# Side-chain recognition between a minibinder and a putative enoyl-CoA hydratase/isomerase

The target is a putative enoyl-CoA hydratase/isomerase family protein from Actinomycetes.

Target sequence: MPSFTTRAARLDDAEELAAVHTKSWQETYTGLFPEQAWSEESRLRREAMWNELLTDNDTTTVVAEIESHIIGFAHAEHSREEPSLPAEELKMIYVLSSAHGTGAGQALIDAVLGGAAATVWVLKQNPRARAFYAKNRFMYDGTVREMDFNPNIRELRLVRR

Starting minibinder: SEEELKELEKLAEKLDELIRKNGFKISPIITVSPEQKAAFFIVFDFVPEEMAKIIEKYAEEKEKEGYKVKIQYIGGRPPIIAIVRFQFKS

Backbone model:
């Protein structure tokens, strides 16, 4: 297996991040979200989003690469909107299915959060992700949210202190 | 009713037109739910602050006209998804 490396994302990663983000969404959410969520128009909007996020001092983005190609990323945001919660939120962590089993997910969460306390939302119907977060000391805090257009899409809030 | 759902759907279609008129390129999903008696306007991927302000002002105007409008943002700041639900007041 080729080994991966991790590094901080750079502004010129925005196009490749948009592609990986869109592919990861398709792999993760087919059957739950409408197909427009991984359309070319959506990929272009994700590129615009990454151009904004990669210059935001309150966020941190790391990528994992194999042979100079991004195969996964993690993005965390620093916010104090809820004082009873940790200030860090893991907003996104995705690894392309072609790179599953390489250890990239663990390396990404370690690089983006270190030892920090944090929150994350996880799909209730995703036991693999829930097990991954449990290994990283995240625990369900009792909070659930539903998406208004499809109440079957439920997310659990997990907290690591 | 089917006629009421079509009216709600038109609210979502007008929001799409308004956002596009203000210079944004979007591919929203507009859908109806007879079960929820609602229409939805859904934008994926990036909801910049200016777009969010347009959505919020539109929602406020429609509530003054007697509709019930709820906005759900997902993905922090800026949001990745905005879900706008239109209903008649019960």
């Amino acid at each position: 297996m080729p080994s991966f490396t991790t590094r901080a994302a750079r502004l010129d990663d925005a196009e490749e991040l948009a592609a990986v983000h869109t592919k990861s969404w398709q792999e993760t959410y087919t059957g739950l979200f409408p197909e427009q969520a991984w359309s070319e128009e959506s990929r272009l909007r994700r590129e615009a989003m990454w151009n904004e996020l990669l210059t935001d001092n309150d966020t941190t983005t790391v990528v994992a690469e194999i042979e100079s190609h991004i195969i996964g990323f993690a993005h965390a945001e620093h916010s104090r909107e809820e004082p009873s919660l940790p200030a860090e939120e893991l907003k996104m962590i995705y690894v392309l299915s072609s790179a599953h089993g390489t250890g990239a997910g663990q390396a990404l969460i370690d690089a983006v959060l270190g030892g920090a306390a944090a929150t994350v939302w996880v799909l209730k119907q995703n036991p693999r992700a829930r097990a991954f977060y449990a290994k990283n000391r995240f625990m369900y805090d009792g909070t659930v949210r539903e998406m208004d257009f499809n109440p079957n899409i439920r997310e659990l809030r997990l907290v690591r202190r | 009713s089917e006629e009421e759902l079509k009216e709600l759907e038109k609210l979502a279609e007008k929001l799409d037109e308004l956002i596009r008129k203000n210079g944004f390129k979007i591919s929203p999903i507009i859908t109806v739910s007879p079960e929820q008696k609602a229409a939805f306007f859904i934008v994926f991927d990036f909801v910049p602050e200016e777009m969010a302000k347009i959505i919020e002002k539109y929602a406020e105007e429609k509530e003054k006209e007697g509709y019930k409008v709820k906005i759900q943002y997902i993905g922090g700041r800026p949001p990745i998804i905005a879900i706008v639900r239109f209903q008649f007041k019960s």

Nothing here has been measured: all structures and all effects on binding are a model's predictions.

## Round 1: R77H

The starting design serves as the first reference. Its loop residue R77, which forms a salt bridge with target E81, is swapped for histidine. Predicted binding is essentially unchanged, and the reference stays. H77 only grazes target E77, so the lost salt bridge probably contributes little, as is common for charge pairs exposed to water.

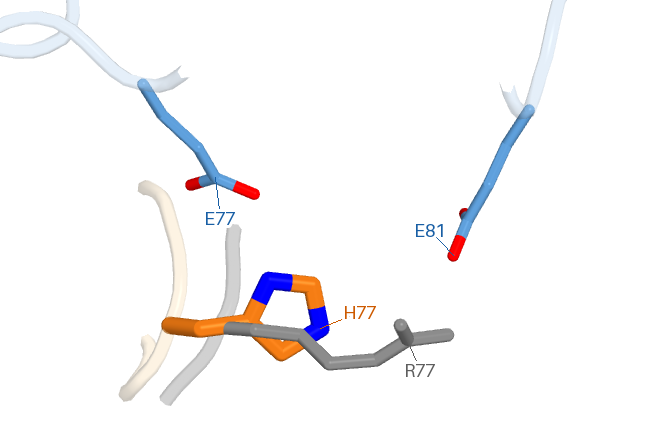
R77H near target E77 and E81, with the old side chain in gray, the new one in orange and target residues in blue. In every panel, a dashed line is a polar contact in that particular model; the discussion ignores those that don't recur across predictions.

## Round 2: Q72V

Binder Q72, on strand 3, hydrogen-bonds to the backbone of target E146 and D148. Swapping it for valine weakens predicted binding, so glutamine stays. The model cannot place the variant reliably, but a valine side chain forms no hydrogen bonds, and losing the link to the target backbone is a plausible cause.

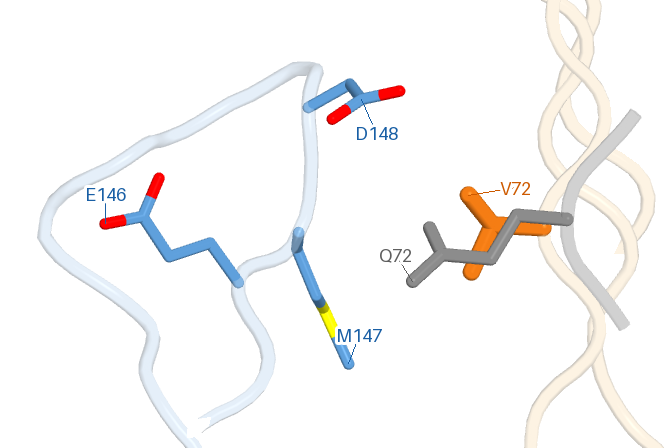
Q72V beside target E146, M147 and D148.

## Round 3: F46A

Alanine replaces binder F46, a loop residue lying against R45, A48, M49 and E52 on a target helix. The swap is disfavored by the calculation and is dropped. No dependable bound geometry emerges, though a methyl group presumably covers too little of the surface that the ring occupied.

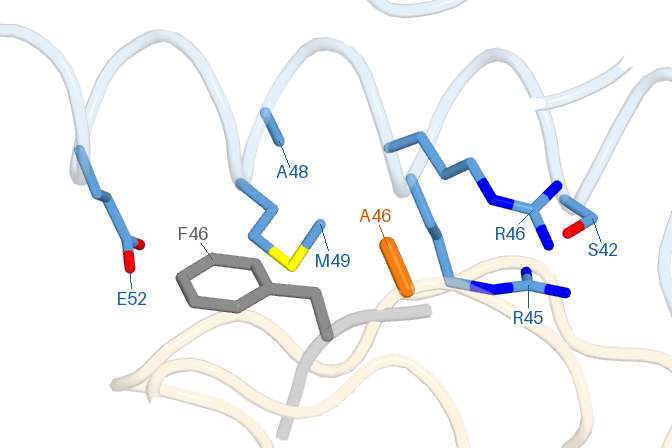
F46A with target S42, R45, R46, A48, M49 and E52.

## Round 4: F44R and D45Q

Binder F44, on strand 2, rests on target W25, F33, P34 and A37, and becomes arginine. Its loop neighbor D45, which hydrogen-bonds to target S42 and forms salt bridges with target R45 and R46, becomes glutamine. The pair underperforms in silico and is not kept. The new contacts are uncertain. Putting a charge on a nonpolar patch is usually costly, but the effects of the two swaps cannot be separated here.

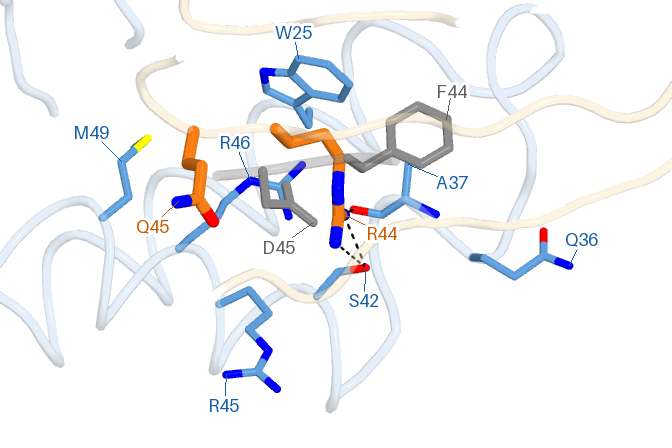
F44R and D45Q with target W25, Q36, A37, S42, R45, R46 and M49.

## Round 5: I29F

On strand 1, binder I29 contacts target P34 and Q36. Swapping it for phenylalanine brings a large predicted gain, and the variant becomes the reference. F29 has the same partners, so the benefit probably lies in how well it fits them. A flat aromatic face can lie against a proline ring more broadly than a branched aliphatic chain can.

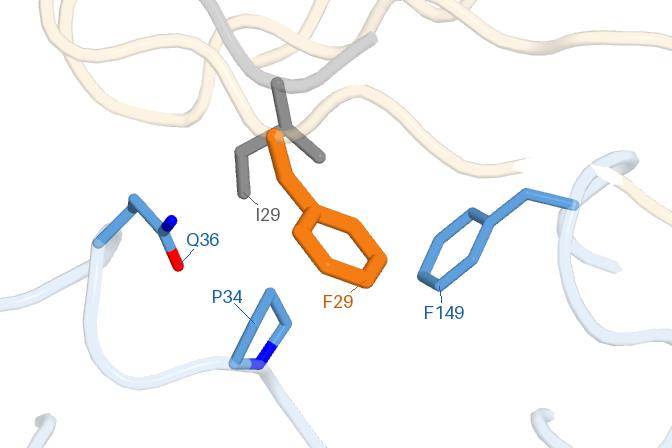
I29F beside target P34, Q36 and F149.

## Round 6: F44Y

In the reference, binder F44 sits against target F33, P34 and A37 and makes a backbone hydrogen bond to target R46. Tyrosine adds a hydroxyl to its ring. Predicted binding is much weaker, and phenylalanine stays.

Y44 keeps these contacts and also reaches target F149, while binder F46 loses a backbone hydrogen bond to target R45. Such modest changes do not explain so large an effect. The hydroxyl may be poorly accommodated in nonpolar surroundings.

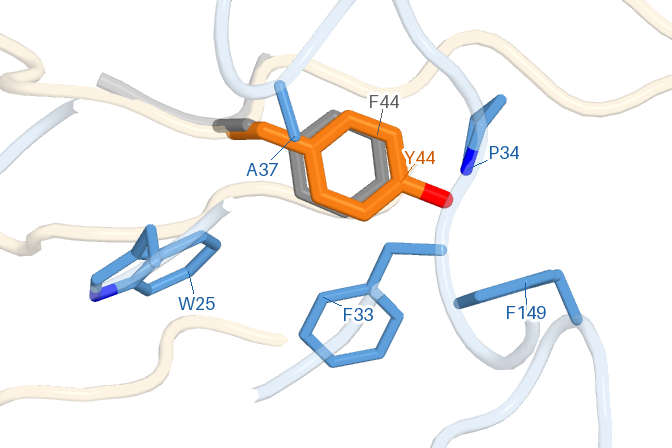
F44Y among target W25, F33, P34, A37 and F149.

## Round 7: S27D and P78Y

Two binder loop residues change together. S27, which hydrogen-bonds to target S39 and touches target E41, becomes aspartate. P78, which only brushes target L53, becomes tyrosine. The calculation favors the pair, and both swaps enter the reference.

D27 keeps the serine's contacts and adds target Q36. Y78 spreads over target M49, E52, L53 and D56 and hydrogen-bonds to D56, which also gains a salt bridge with binder R77. Binder F46 loses its contacts with target R45. The tyrosine's broad coverage is a likely source of the gain, although this round isolates neither swap.

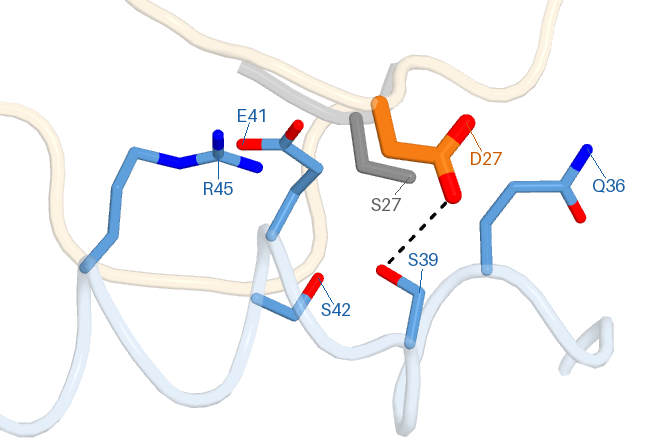
S27D with target Q36, S39, E41, S42 and R45.

## Round 8: F44L and Y78P

Leucine replaces binder F44, which now touches target W25, F33, P34, A37 and F149. Binder Y78, lying over target M49, E52, L53 and D56, returns to proline. The result is a large predicted loss, and both aromatic residues stay.

L44 reaches only target F33, P34 and A37, and P78 scarcely meets target E52 and L53. The salt bridge from binder R77 to target D56 also disappears. Reduced packing at either site, or at both, could be responsible.

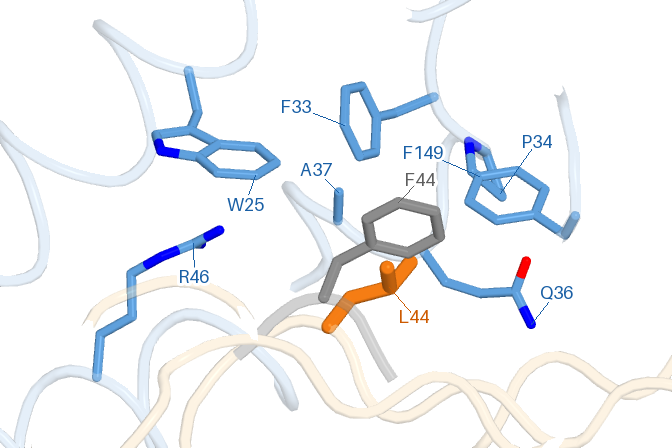
F44L with target W25, F33, P34, Q36, A37, R46 and F149.

## Round 9: Q36M and F40Q

The binder's own Q36, a loop residue hydrogen-bonded to the backbone of target D148, becomes methionine. Binder F40, on strand 2 against target D148 and F149, becomes glutamine. This variant is strongly disfavored by the calculation and is set aside.

M36 finds no lasting partner, Q40 makes only marginal contact, and binder I74 and I83 both lose target M147. The combined loss of hydrogen bonding and packing probably loosens the hold on this target loop, though each swap's share is unknown.

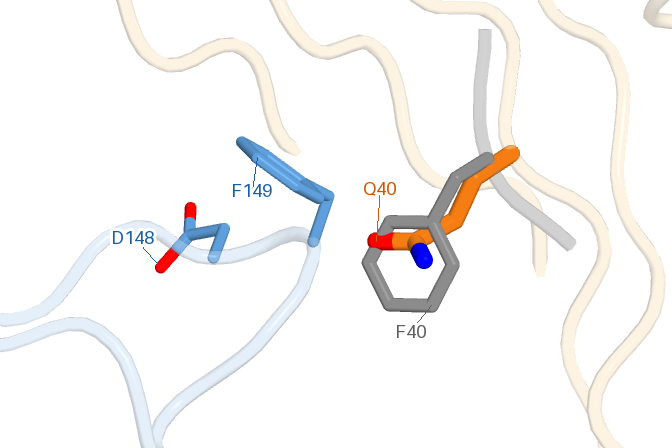
F40Q beside target D148 and F149.

## Round 10: I26A and D27L

Binder I26, a loop residue against target R45, becomes alanine. Binder D27, which touches target Q36 and E41 and hydrogen-bonds to target S39, becomes leucine. Predicted binding is weaker, and neither swap is kept.

A26 and L27 make backbone hydrogen bonds to target R45 and Q36, respectively, but the bond to S39 is gone. Binder Y78 also loses packing against target M49 and D56. The cost could come from either swap, locally or through this wider shift.

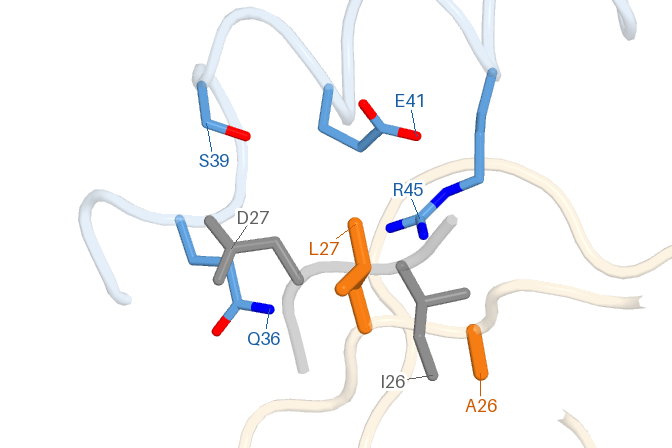
I26A and D27L with target Q36, S39, E41 and R45.

## Round 11: D45R and I83V

Arginine replaces binder D45, which hydrogen-bonds to target S42 and pairs with target R45. Valine replaces binder I83, on strand 4 against target M147 and F149. Together they give a predicted loss, and the reference stands. The new arginine sits close to the like charge of target R45, while V83 no longer reaches target M147. Repulsion and reduced packing are both plausible causes.

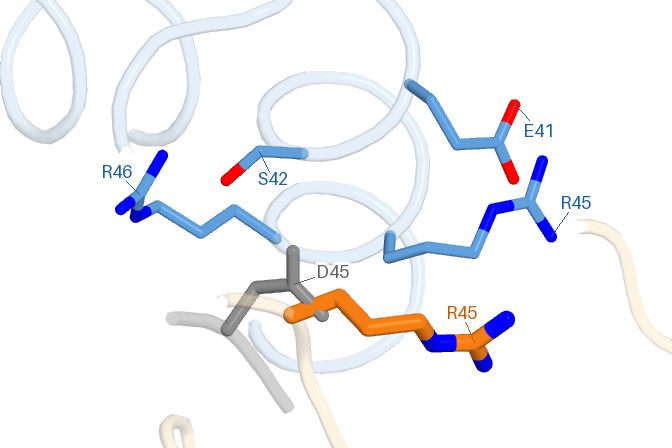
D45R near target E41, S42, R45 and R46.

## Round 12: D45G

Binder D45 now changes alone, to glycine, removing the side chain that meets target S42, R45 and R46. The variant outperforms the reference in silico and takes its place.

G45 hardly touches the target. Binder F46 regains packing against target R45, while binder F44 gains target Q36 but loses W25, F149 and its backbone bond to R46. These contacts do not clearly explain the gain. Glycine may let the loop settle more comfortably, or the aspartate's interactions may not repay the cost of stripping away its water.

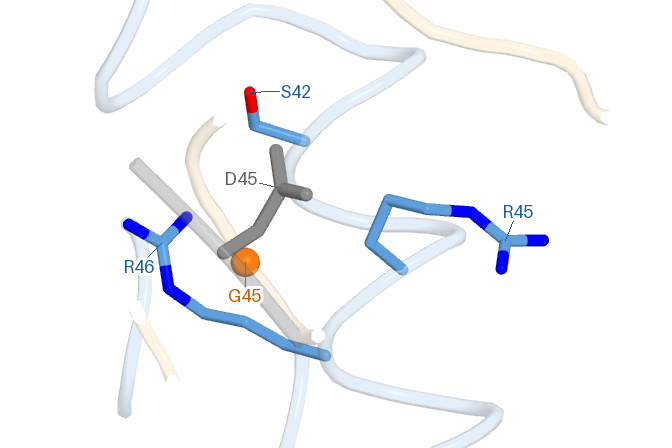
D45G beside target S42, R45 and R46.

## Round 13: G76S

Binder G76, a loop residue in faint contact with target K91, becomes serine. The calculation shows no clear preference, so glycine stays. S76 hydrogen-bonds to K91, and binder I74 and R77 gain contacts with target M147 and E77, respectively. The new bond may simply replace one that water already supplies.

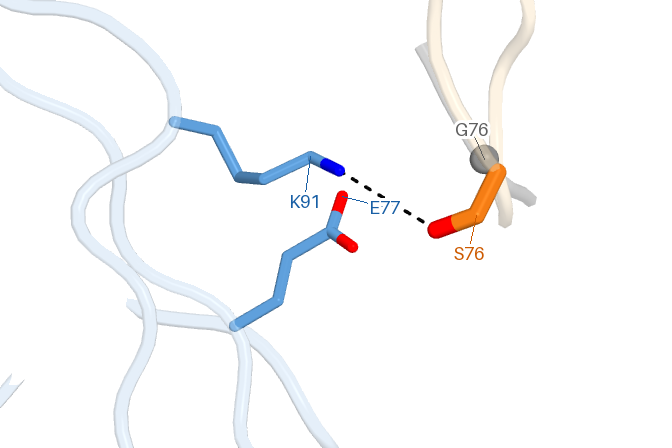
G76S with target E77 and K91.

## Round 14: F46I

Isoleucine replaces binder F46, whose ring spans target R45, A48, M49 and E52. A large predicted loss follows, and the swap is dropped. I46 retains only target R45 and M49, and binder D27 loses packing against target Q36 and S39. As alanine is also disfavored here, the site seems to need the ring's reach and shape as well as its nonpolar character.

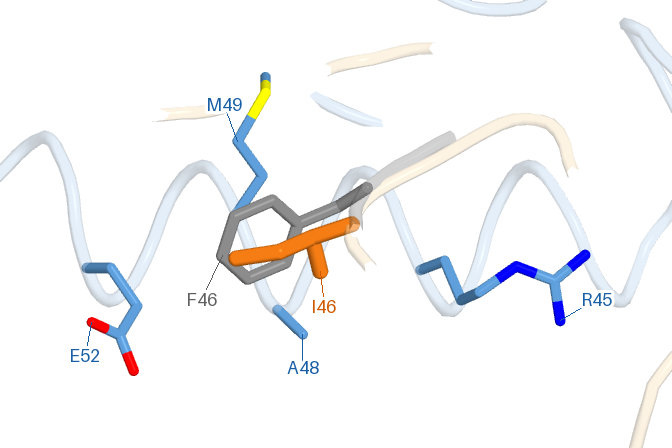
F46I against target R45, A48, M49 and E52.

## Round 15: F29Y

Binder F29, now against target P34, Q36 and F149, becomes tyrosine. Predicted binding is about the same, and the reference keeps phenylalanine. Y29 has the same partners, suggesting that the ring is what matters and that, unlike binder position 44, this site has room for a hydroxyl.

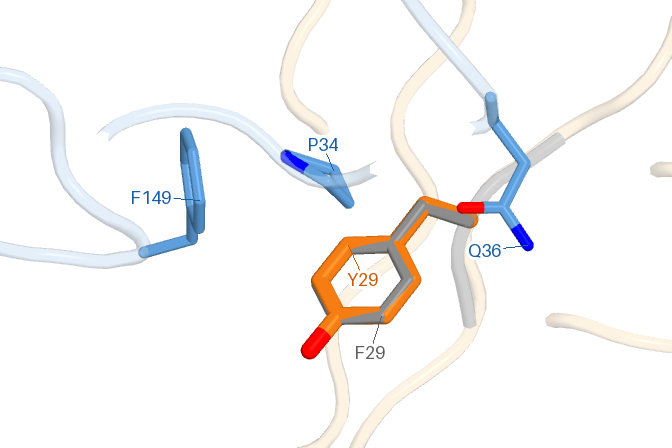
F29Y beside target P34, Q36 and F149.

## Round 16: D27S

Binder D27 touches target Q36, hydrogen-bonds to target S39 and lies near the like charge of target E41. Returning it to serine is neutral in silico, so aspartate stays. S27 touches only target E41, and relief of repulsion may offset the lost contacts. This points to P78Y as the main contributor in round 7, although the reference has since acquired D45G.

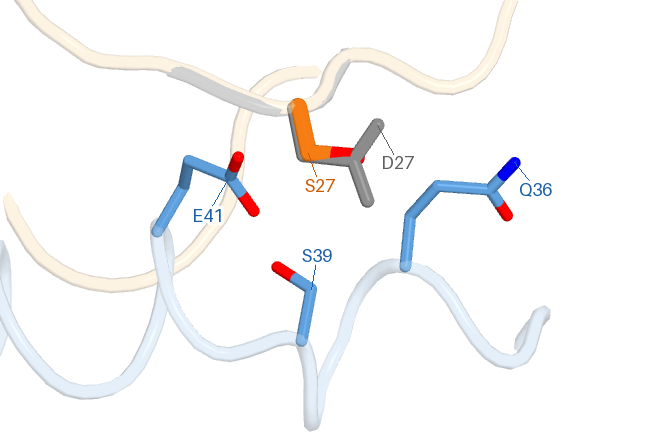
D27S with target Q36, S39 and E41.

## Round 17: F46D

Aspartate replaces the ring of binder F46 over target R45, A48, M49 and E52. The variant underperforms by a wide margin in silico and is not kept.

D46 forms a salt bridge and a backbone hydrogen bond with target R45, but it loses target A48 and approaches the negative charge of target E52. Binder Y78 and I81 also lose target M49 and F33, respectively. The new charge pair apparently cannot make up for repulsion and lost packing.

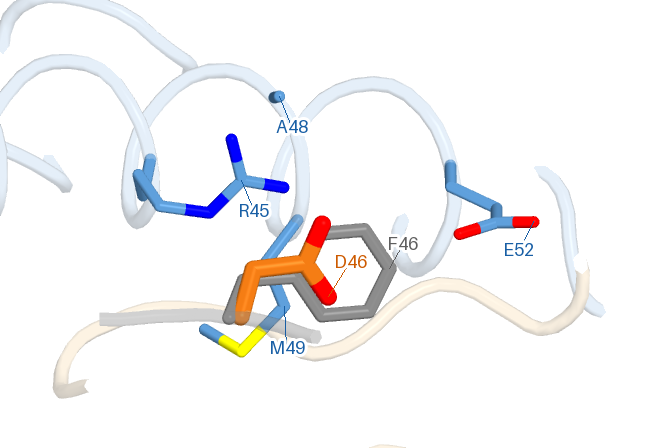
F46D against target R45, A48, M49 and E52.

## The resulting design

The best design overall is the reference from round 12, carrying S27D, I29F, D45G and P78Y. Its predicted binding is much stronger than that of the start, and its interface is modelled with confidence.

Final sequence: SEEELKELEKLAEKLDELIRKNGFKIDPFITVSPEQKAAFFIVFGFVPEEMAKIIEKYAEEKEKEGYKVKIQYIGGRYPIIAIVRFQFKS

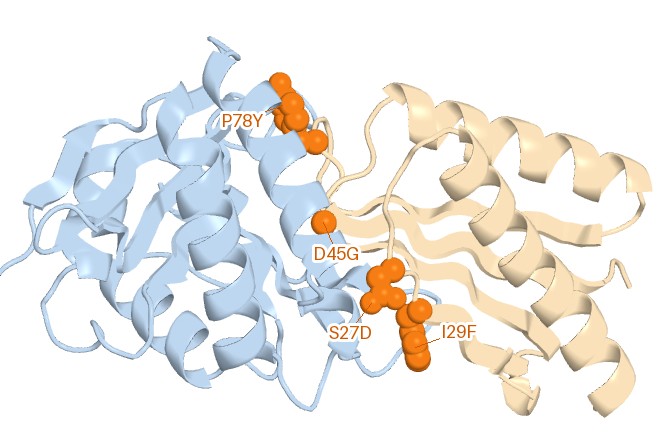
The final complex, with the target in pale blue, the binder in pale orange and side chains that differ from the start as orange spheres.

## What this target wants from a binder

The predictions favor aromatic side chains on two target surfaces. Around target F33, P34, Q36 and A37, they prefer phenylalanine or tyrosine at binder position 29, and phenylalanine at 44. Along the target stretch from R45 to D56, they prefer phenylalanine at binder position 46 and, by inference from combined swaps, tyrosine at 78.

Target residues E146 to F149 call for mixed chemistry. Glutamine at binder position 72 hydrogen-bonds to their backbone and is favored over valine. Binder Q36 adds hydrogen bonding, and binder F40 and I83 add nonpolar packing, although these three were changed only in paired swaps.

At binder position 45, glycine is favored over a salt-bridging aspartate. The polar alternatives tried singly at binder positions 27, 76 and 77 make little predicted difference, so an extra hydrogen bond or salt bridge is a poor guide by itself.

The calculations argue against small, branched or acidic replacements for binder F46, and against tyrosine at binder position 44. With less certainty, because other swaps came with them, they also disfavor leucine or arginine at 44, and arginine at 45, where it faces the target's own arginines.